Scientist: The target is an antibiotic biosynthesis monooxygenase from Actinomycetes, with this sequence: MAAAFRVMLRMEIKPGMGGEFERVWSEIGGSVTSHPANLGQWLSRSDEEGVYYIVSDWVDEPKFREFETSERHLEHRQKLHPYRSGGSMTTMHVVAHLPGSAEAGAAHTDWAVAR

The starting binder is: MEIEEILEIIKKEVKKLEKKLGEPLKVDYDESNIDIWRTDDNGVLIFFKAKLKDGKVLYVFIRYNSKGVYLSYIKEQ

Colleague: Every structure and binding outcome here is a computed prediction, and none is measured experimentally.

Scientist: What does D35S/E76W do to the binder?

Colleague: Predicted affinity holds steady, so the starting design remains the incumbent. On the binder's first strand, Asp35 hydrogen-bonds to target His81 and forms a salt bridge with target Arg84, whereas serine only grazes the histidine. Trp76, in a loop, brushes the target. Binder Trp37, Asp40 and Phe47 pick up contacts, which may offset the losses.

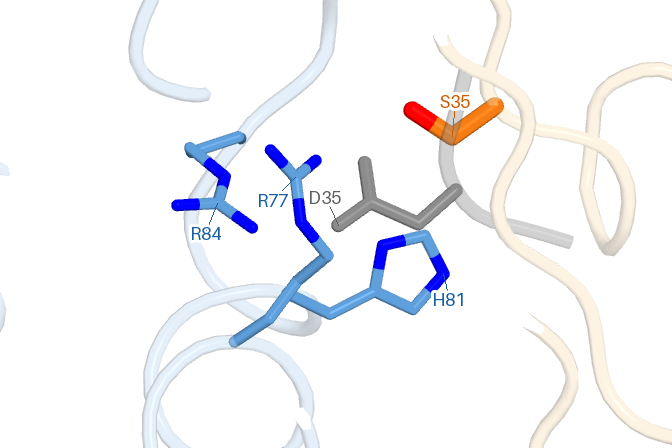
D35S near target Arg77, His81 and Arg84, with the old side chain gray, the new one orange and target residues blue. Throughout, dashed lines are the polar contacts of just the one model drawn; a bond that most other predictions lack is treated as absent in the text.

Scientist: And R63N/Q77L?

Colleague: No real change is predicted. Arg63, on the third strand, pairs with target Glu68 but also lies near the positive target Arg65. Asparagine gives up both attraction and repulsion, which perhaps cancel. Leu77 loses only a faint loop contact with target Glu71.

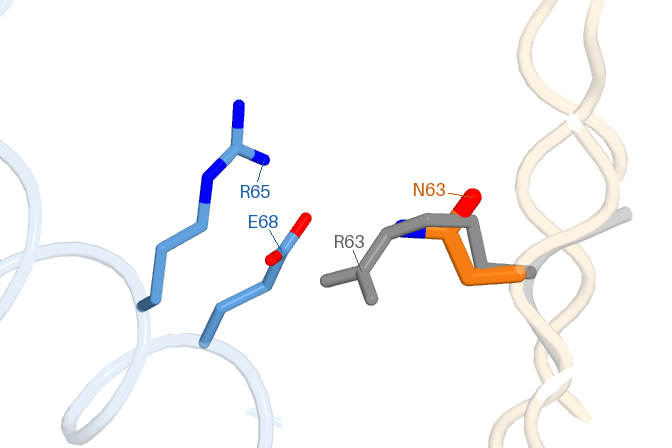
R63N beside target Arg65 and Glu68.

Scientist: How about D40W/S72N/E76R?

Colleague: That is computed to be neutral. Loop residue Asp40 hydrogen-bonds to target Thr90, while bulky tryptophan merely skims target Met89. Possibly in compensation, Asn72 on the fourth strand bonds to the backbone of target Thr69, and Arg76 forms a salt bridge with target Glu75.

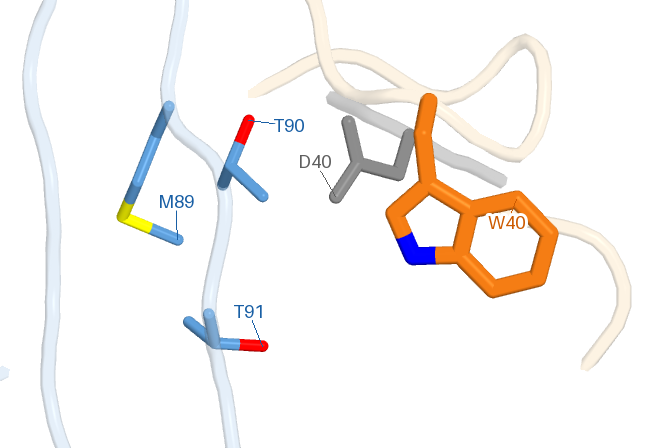
D40W near target Met89, Thr90 and Thr91.

Scientist: What happens with S32P/F47M/Y59H?

Colleague: Predicted binding stays level. Met47, on the second strand, keeps phenylalanine's contacts with target Leu74 and Arg77 but loses target His73. His59, on the third, still rests on target Leu74, leaves target Glu75 and hydrogen-bonds to target Gln78. Loop residue Pro32 gains a backbone bond to target His81 as binder Glu31 loses its own.

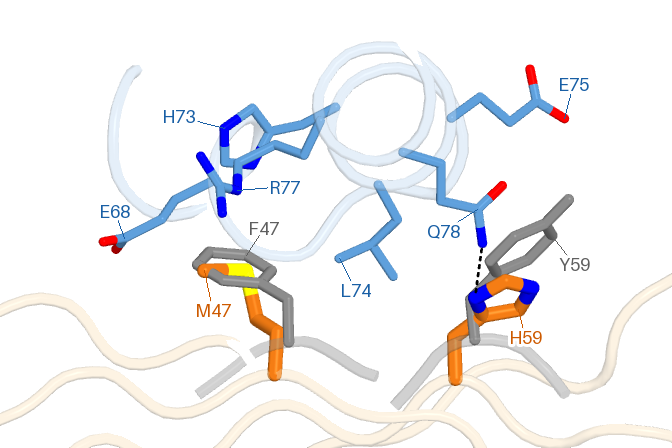
F47M and Y59H with target Glu68, His73, Leu74, Glu75, Arg77 and Gln78.

Scientist: And R38D/D40Y/I74Y?

Colleague: Neither gain nor loss is predicted. Position 38, on the first strand, bonds backbone to backbone with target Gly87 and Met89. That pairing survives the charge reversal, although packing on target Ser88 goes. Tyr40 loses the bond to target Thr90, and Tyr74, on the fourth strand, keeps target Glu71 but loses target Ser70.

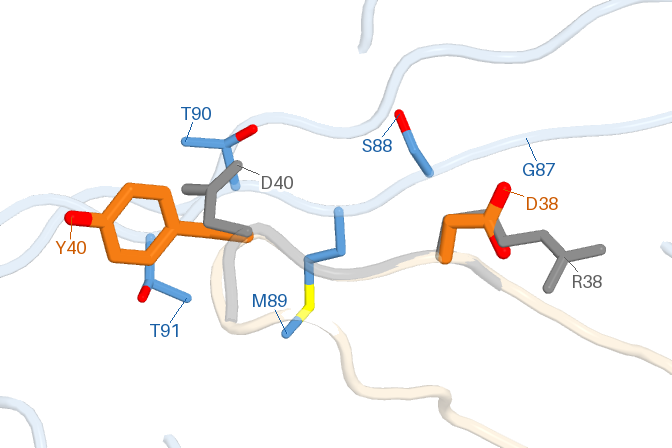
R38D and D40Y along target Gly87 to Thr91.

Scientist: What about R38E/Y59F?

Colleague: Computed affinity is about the same. Glu38 also preserves the backbone pairing. Phe59, lacking tyrosine's hydroxyl, loses target Glu75 and Gln78 but stays on target Leu74, suggesting that this hydrophobic contact is the more useful one.

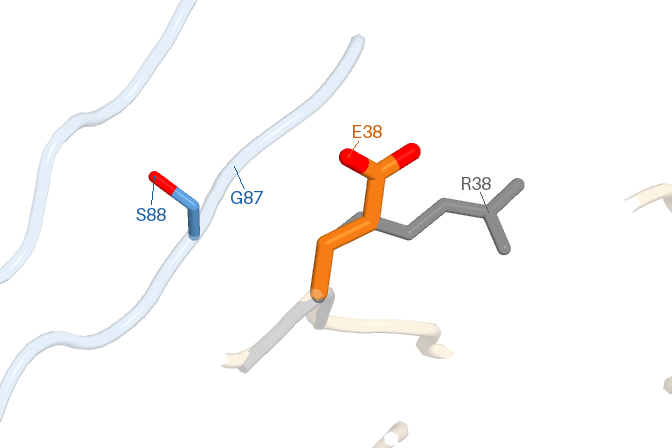
R38E beside target Gly87 and Ser88.

Scientist: What comes of D40N/I74V?

Colleague: Predicted affinity rises, and this becomes the incumbent. Where aspartate bonded to target Thr90, Asn40 packs against it, pairs backbones with target Met89 and hydrogen-bonds to the backbone of target Thr91. An amide can donate hydrogen bonds as well as accept them, which may suit this exposed strand. The smaller Val74 keeps target Glu71 and loses target Ser70. Neither replacement is tested alone, so the credit is shared.

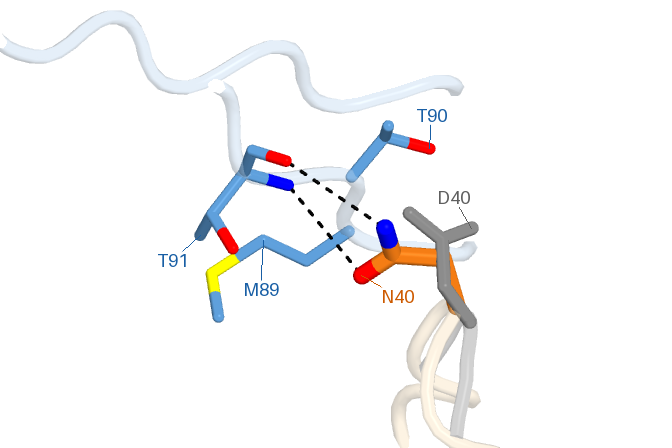
D40N with target Met89, Thr90 and Thr91.

Scientist: And I34L/F47I/F61Y on top of that?

Colleague: This step is predicted to improve binding, and all three replacements carry forward. On the third strand, Tyr61 keeps phenylalanine's packing on target Glu68, Thr69 and Leu74 and adds a hydrogen bond to the glutamate, as its hydroxyl allows. Leu34, on the first strand, turns a faint touch on target His81 into a backbone bond. Ile47 retains target Leu74 and Arg77 while losing target His73. Their separate contributions are unknown.

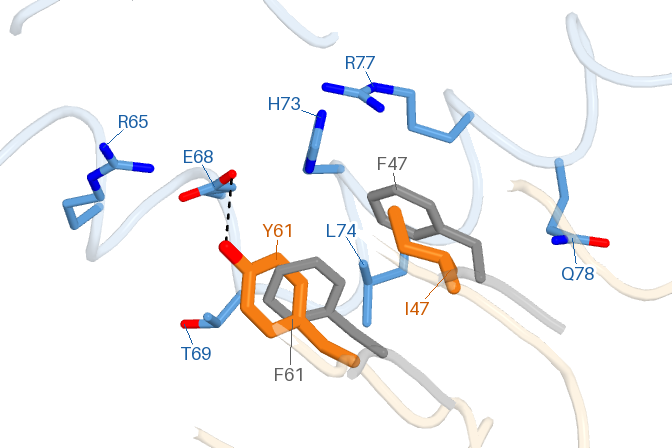
F61Y and F47I with target Arg65, Glu68, Thr69, His73, Leu74, Arg77 and Gln78.

Scientist: How does R38Q/L45I/S72A fare?

Colleague: It leaves predicted affinity unchanged, and the incumbent stays. Gln38 keeps the backbone pairing and adds packing on target Ser88. On the second strand, Ile45 lies against target Met89 as leucine does, and Ala72 takes over serine's contact with target Thr69.

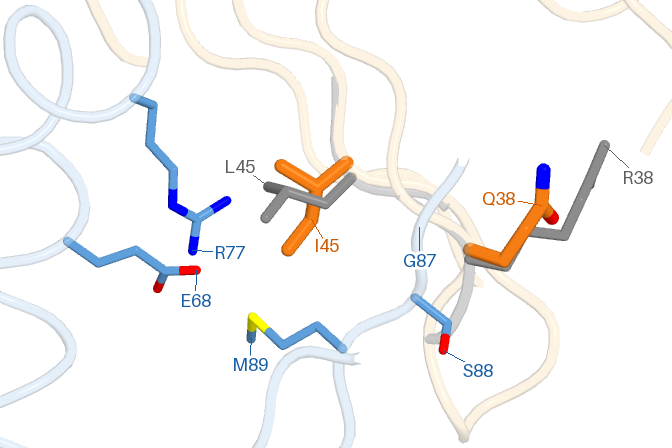
R38Q and L45I with target Glu68, Arg77, Gly87, Ser88 and Met89.

Scientist: And R38K/K49E?

Colleague: There is a predicted loss, which the contacts don't explain. Lys38 maintains the pairing, and Glu49, on the second strand, touches target Gln78 as lysine does. Since position 38 has been tolerant, I suspect the charge reversal at 49, which could be unwelcome near the target's acidic helix.

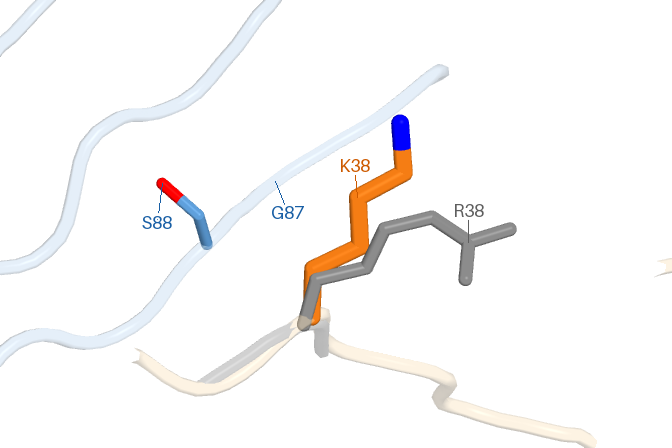
R38K beside target Gly87 and Ser88.

Scientist: What does I36Y/Y61H/R63Q do?

Colleague: It is computed to be unfavorable. Tyr36 keeps the first strand's backbone bond to target Arg84, and His61 preserves tyrosine's partners with a smaller ring. Gln63 loses the salt bridge to target Glu68. That may matter, but R63N lost it without a predicted cost in the starting design, so the cause is uncertain.

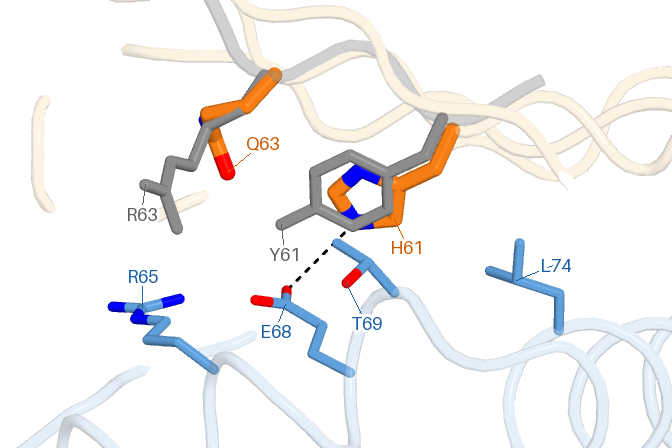
Y61H and R63Q with target Arg65, Glu68, Thr69 and Leu74.

Scientist: What about K75P alone?

Colleague: It brings a predicted gain and joins the incumbent. Lysine and proline alike only graze target Glu71 from the fourth strand, while binder Ile47 gains a backbone bond to target Gln78. Proline restricts the backbone and might help seat the binder, but the local contacts don't explain the result.

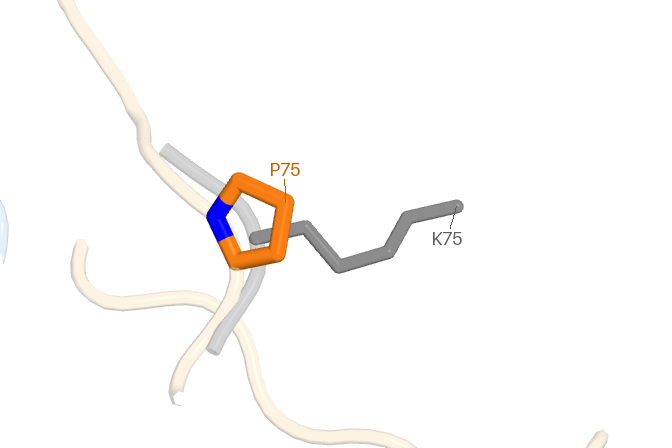
K75P, with no target residue close enough to be drawn.

Scientist: And R38Q/L45V/Y61D?

Colleague: Predicted affinity falls sharply. Asp61 keeps only target Leu74, losing tyrosine's contacts with target Glu68 and Thr69, and the glutamate would plausibly repel it. The shorter Val45 hardly reaches target Met89. Binder Arg63 also loses its salt bridge, and binder Leu34 and Ile47 their backbone bonds. Gln38 still pairs and was tolerated earlier, so the other two are likelier causes.

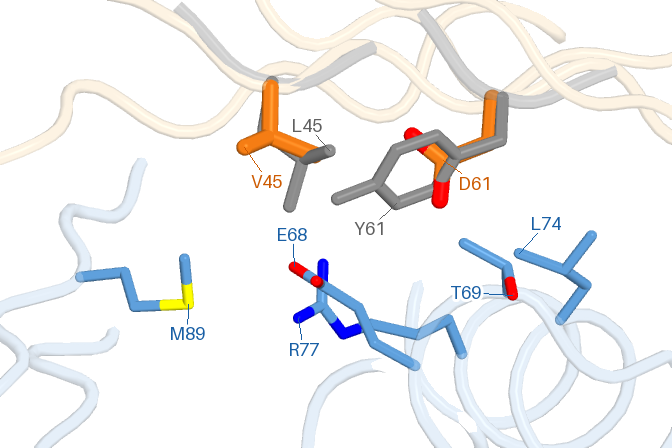
Y61D and L45V with target Glu68, Thr69, Leu74, Arg77 and Met89.

Scientist: What follows from D35E/I47L/V74F?

Colleague: A large predicted loss. The longer Glu35 forms a salt bridge with target Arg77 instead of target Arg84 and no longer hydrogen-bonds to target His81. Leu47 keeps its packing but loses the bond to target Gln78. Phe74 spreads across target Ser70, Glu71 and Leu74, while binder Tyr59 and Gln77 lose contacts with that glutamate. Crowding is possible, though tyrosine at 74 was tolerated in the starting design.

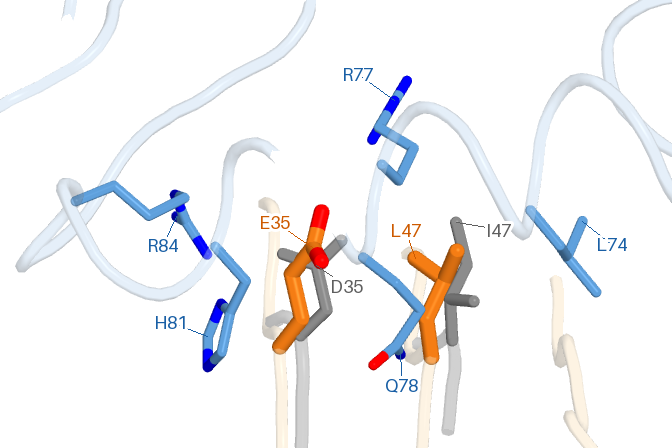
D35E and I47L with target Leu74, Arg77, Gln78, His81 and Arg84.

Scientist: How about S32L/I36E/R63W?

Colleague: This is predicted to impair binding severely. The variant's placement on the target is too uncertain to read new contacts from. In the incumbent, Ser32 skims target His81, Ile36 bonds through its backbone to target Arg84, and Arg63 pairs with target Glu68. Putting a charge in place of a hydrophobic strand residue could unsettle the binder, but no replacement can be singled out.

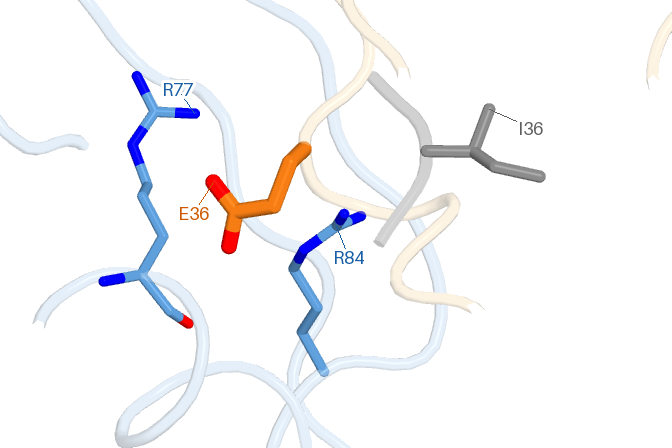
I36E near target Arg77 and Arg84, with the variant laid onto the earlier design's pose.

Scientist: And N40P/Y59E?

Colleague: The pair is computed to be strongly unfavorable. Proline has no backbone NH to donate, and Pro40 loses asparagine's bonds to target Met89 and Thr91. Glu59 keeps target Leu74 and gains a salt bridge with target Arg77, but gives up tyrosine's packing on target Glu71, Glu75 and Gln78. Binder Trp37 and Thr39 lose contacts too, so the new charge pairing apparently cannot make up the difference.

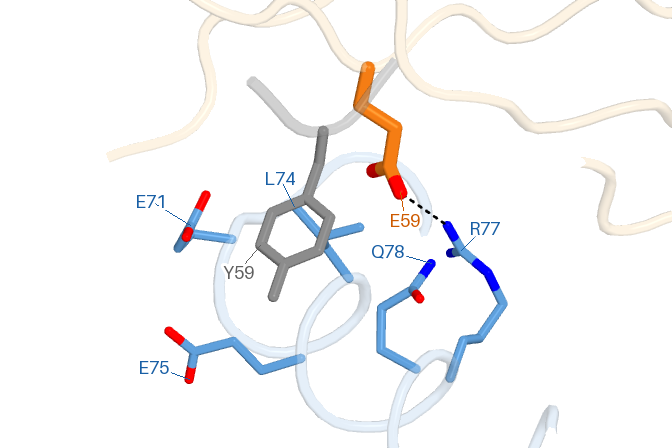
Y59E with target Glu71, Leu74, Glu75, Arg77 and Gln78.

Scientist: What does R63F do by itself?

Colleague: Predicted affinity falls. Phenylalanine loses the salt bridge to target Glu68 and finds no lasting contact. A hydrophobic ring seems poorly suited to this charged patch, although the neutral step with R63N suggests that arginine's value depends on its substitute or the surrounding design.

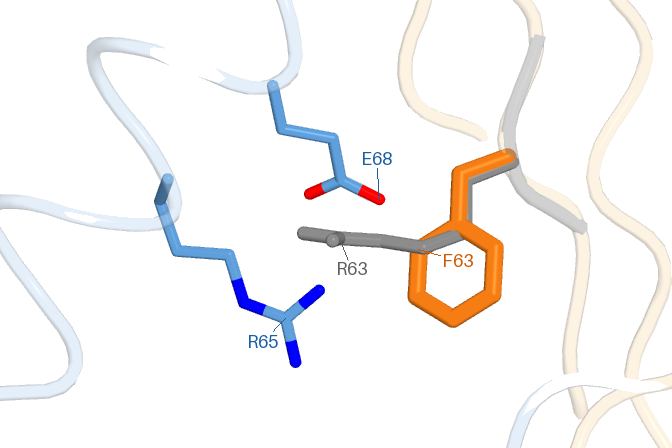
R63F beside target Arg65 and Glu68.

Scientist: And R38K/L45Q/Y70F?

Colleague: Predicted binding barely moves, so the incumbent stays. Lys38 keeps arginine's contacts, which adds to the suspicion about K49E. Gln45 trades packing on target Met89 for hydrogen bonds to target Glu68 and Arg77. Phe70, on the fourth strand, rests against target Thr69, which tyrosine only brushes.

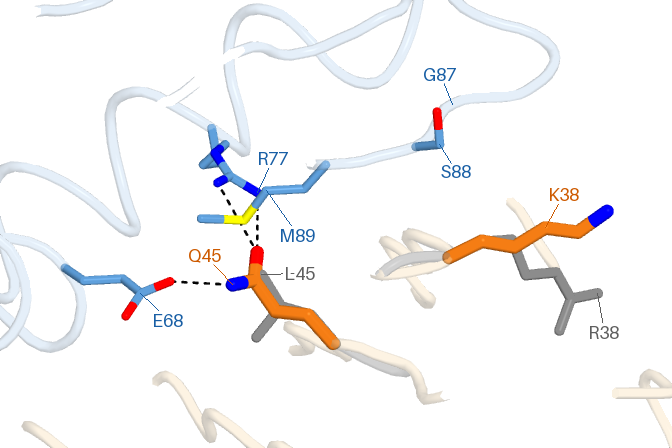
R38K and L45Q with target Glu68, Arg77, Gly87, Ser88 and Met89.

Scientist: Which design comes out best?

Colleague: The incumbent carrying I34L/D40N/F47I/F61Y/I74V/K75P, with a large predicted gain over the start and a confidently modelled interface: MEIEEILEIIKKEVKKLEKKLGEPLKVDYDESNLDIWRTNDNGVLIIFKAKLKDGKVLYVYIRYNSKGVYLSYVPEQ

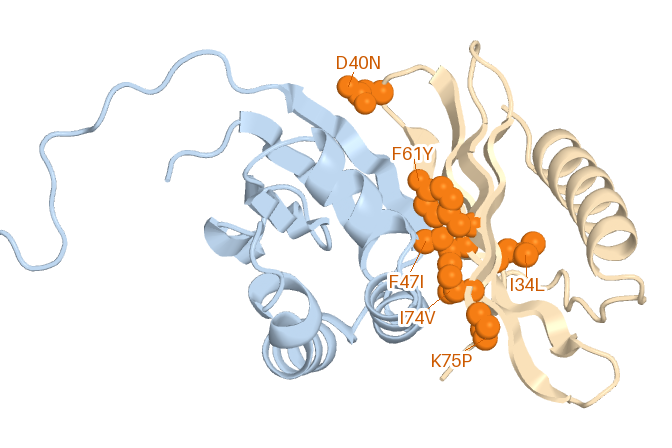
The whole final complex, with the target pale blue, the binder pale orange and side chains that differ from the start as orange spheres.

Scientist: So what does this target want from a binder?

Colleague: The predictions favor a strand that pairs with target Gly87 and Met89. Binder position 38 does this through its backbone and accepts varied polar side chains, and Asn40 extends the bonding to target Thr91. Binder Trp37, never replaced, packs widely, including on target Leu9 and Met11, while binder Asp35 engages target His81 and Arg84.

Against the target's helix, they favor hydrophobic Ile47 and aromatic Tyr59 around target Leu74, with Tyr61 and Arg63 addressing target Glu68. Compact Val74 and Pro75 suit the binder's fourth strand, and position 45 accepts leucine, isoleucine or a hydrogen-bonding glutamine.

They disfavor phenylalanine at binder position 63. Less certainly, since these come in combinations, they argue against proline at 40, acids at 36, 49, 59 or 61, and a longer acid at 35.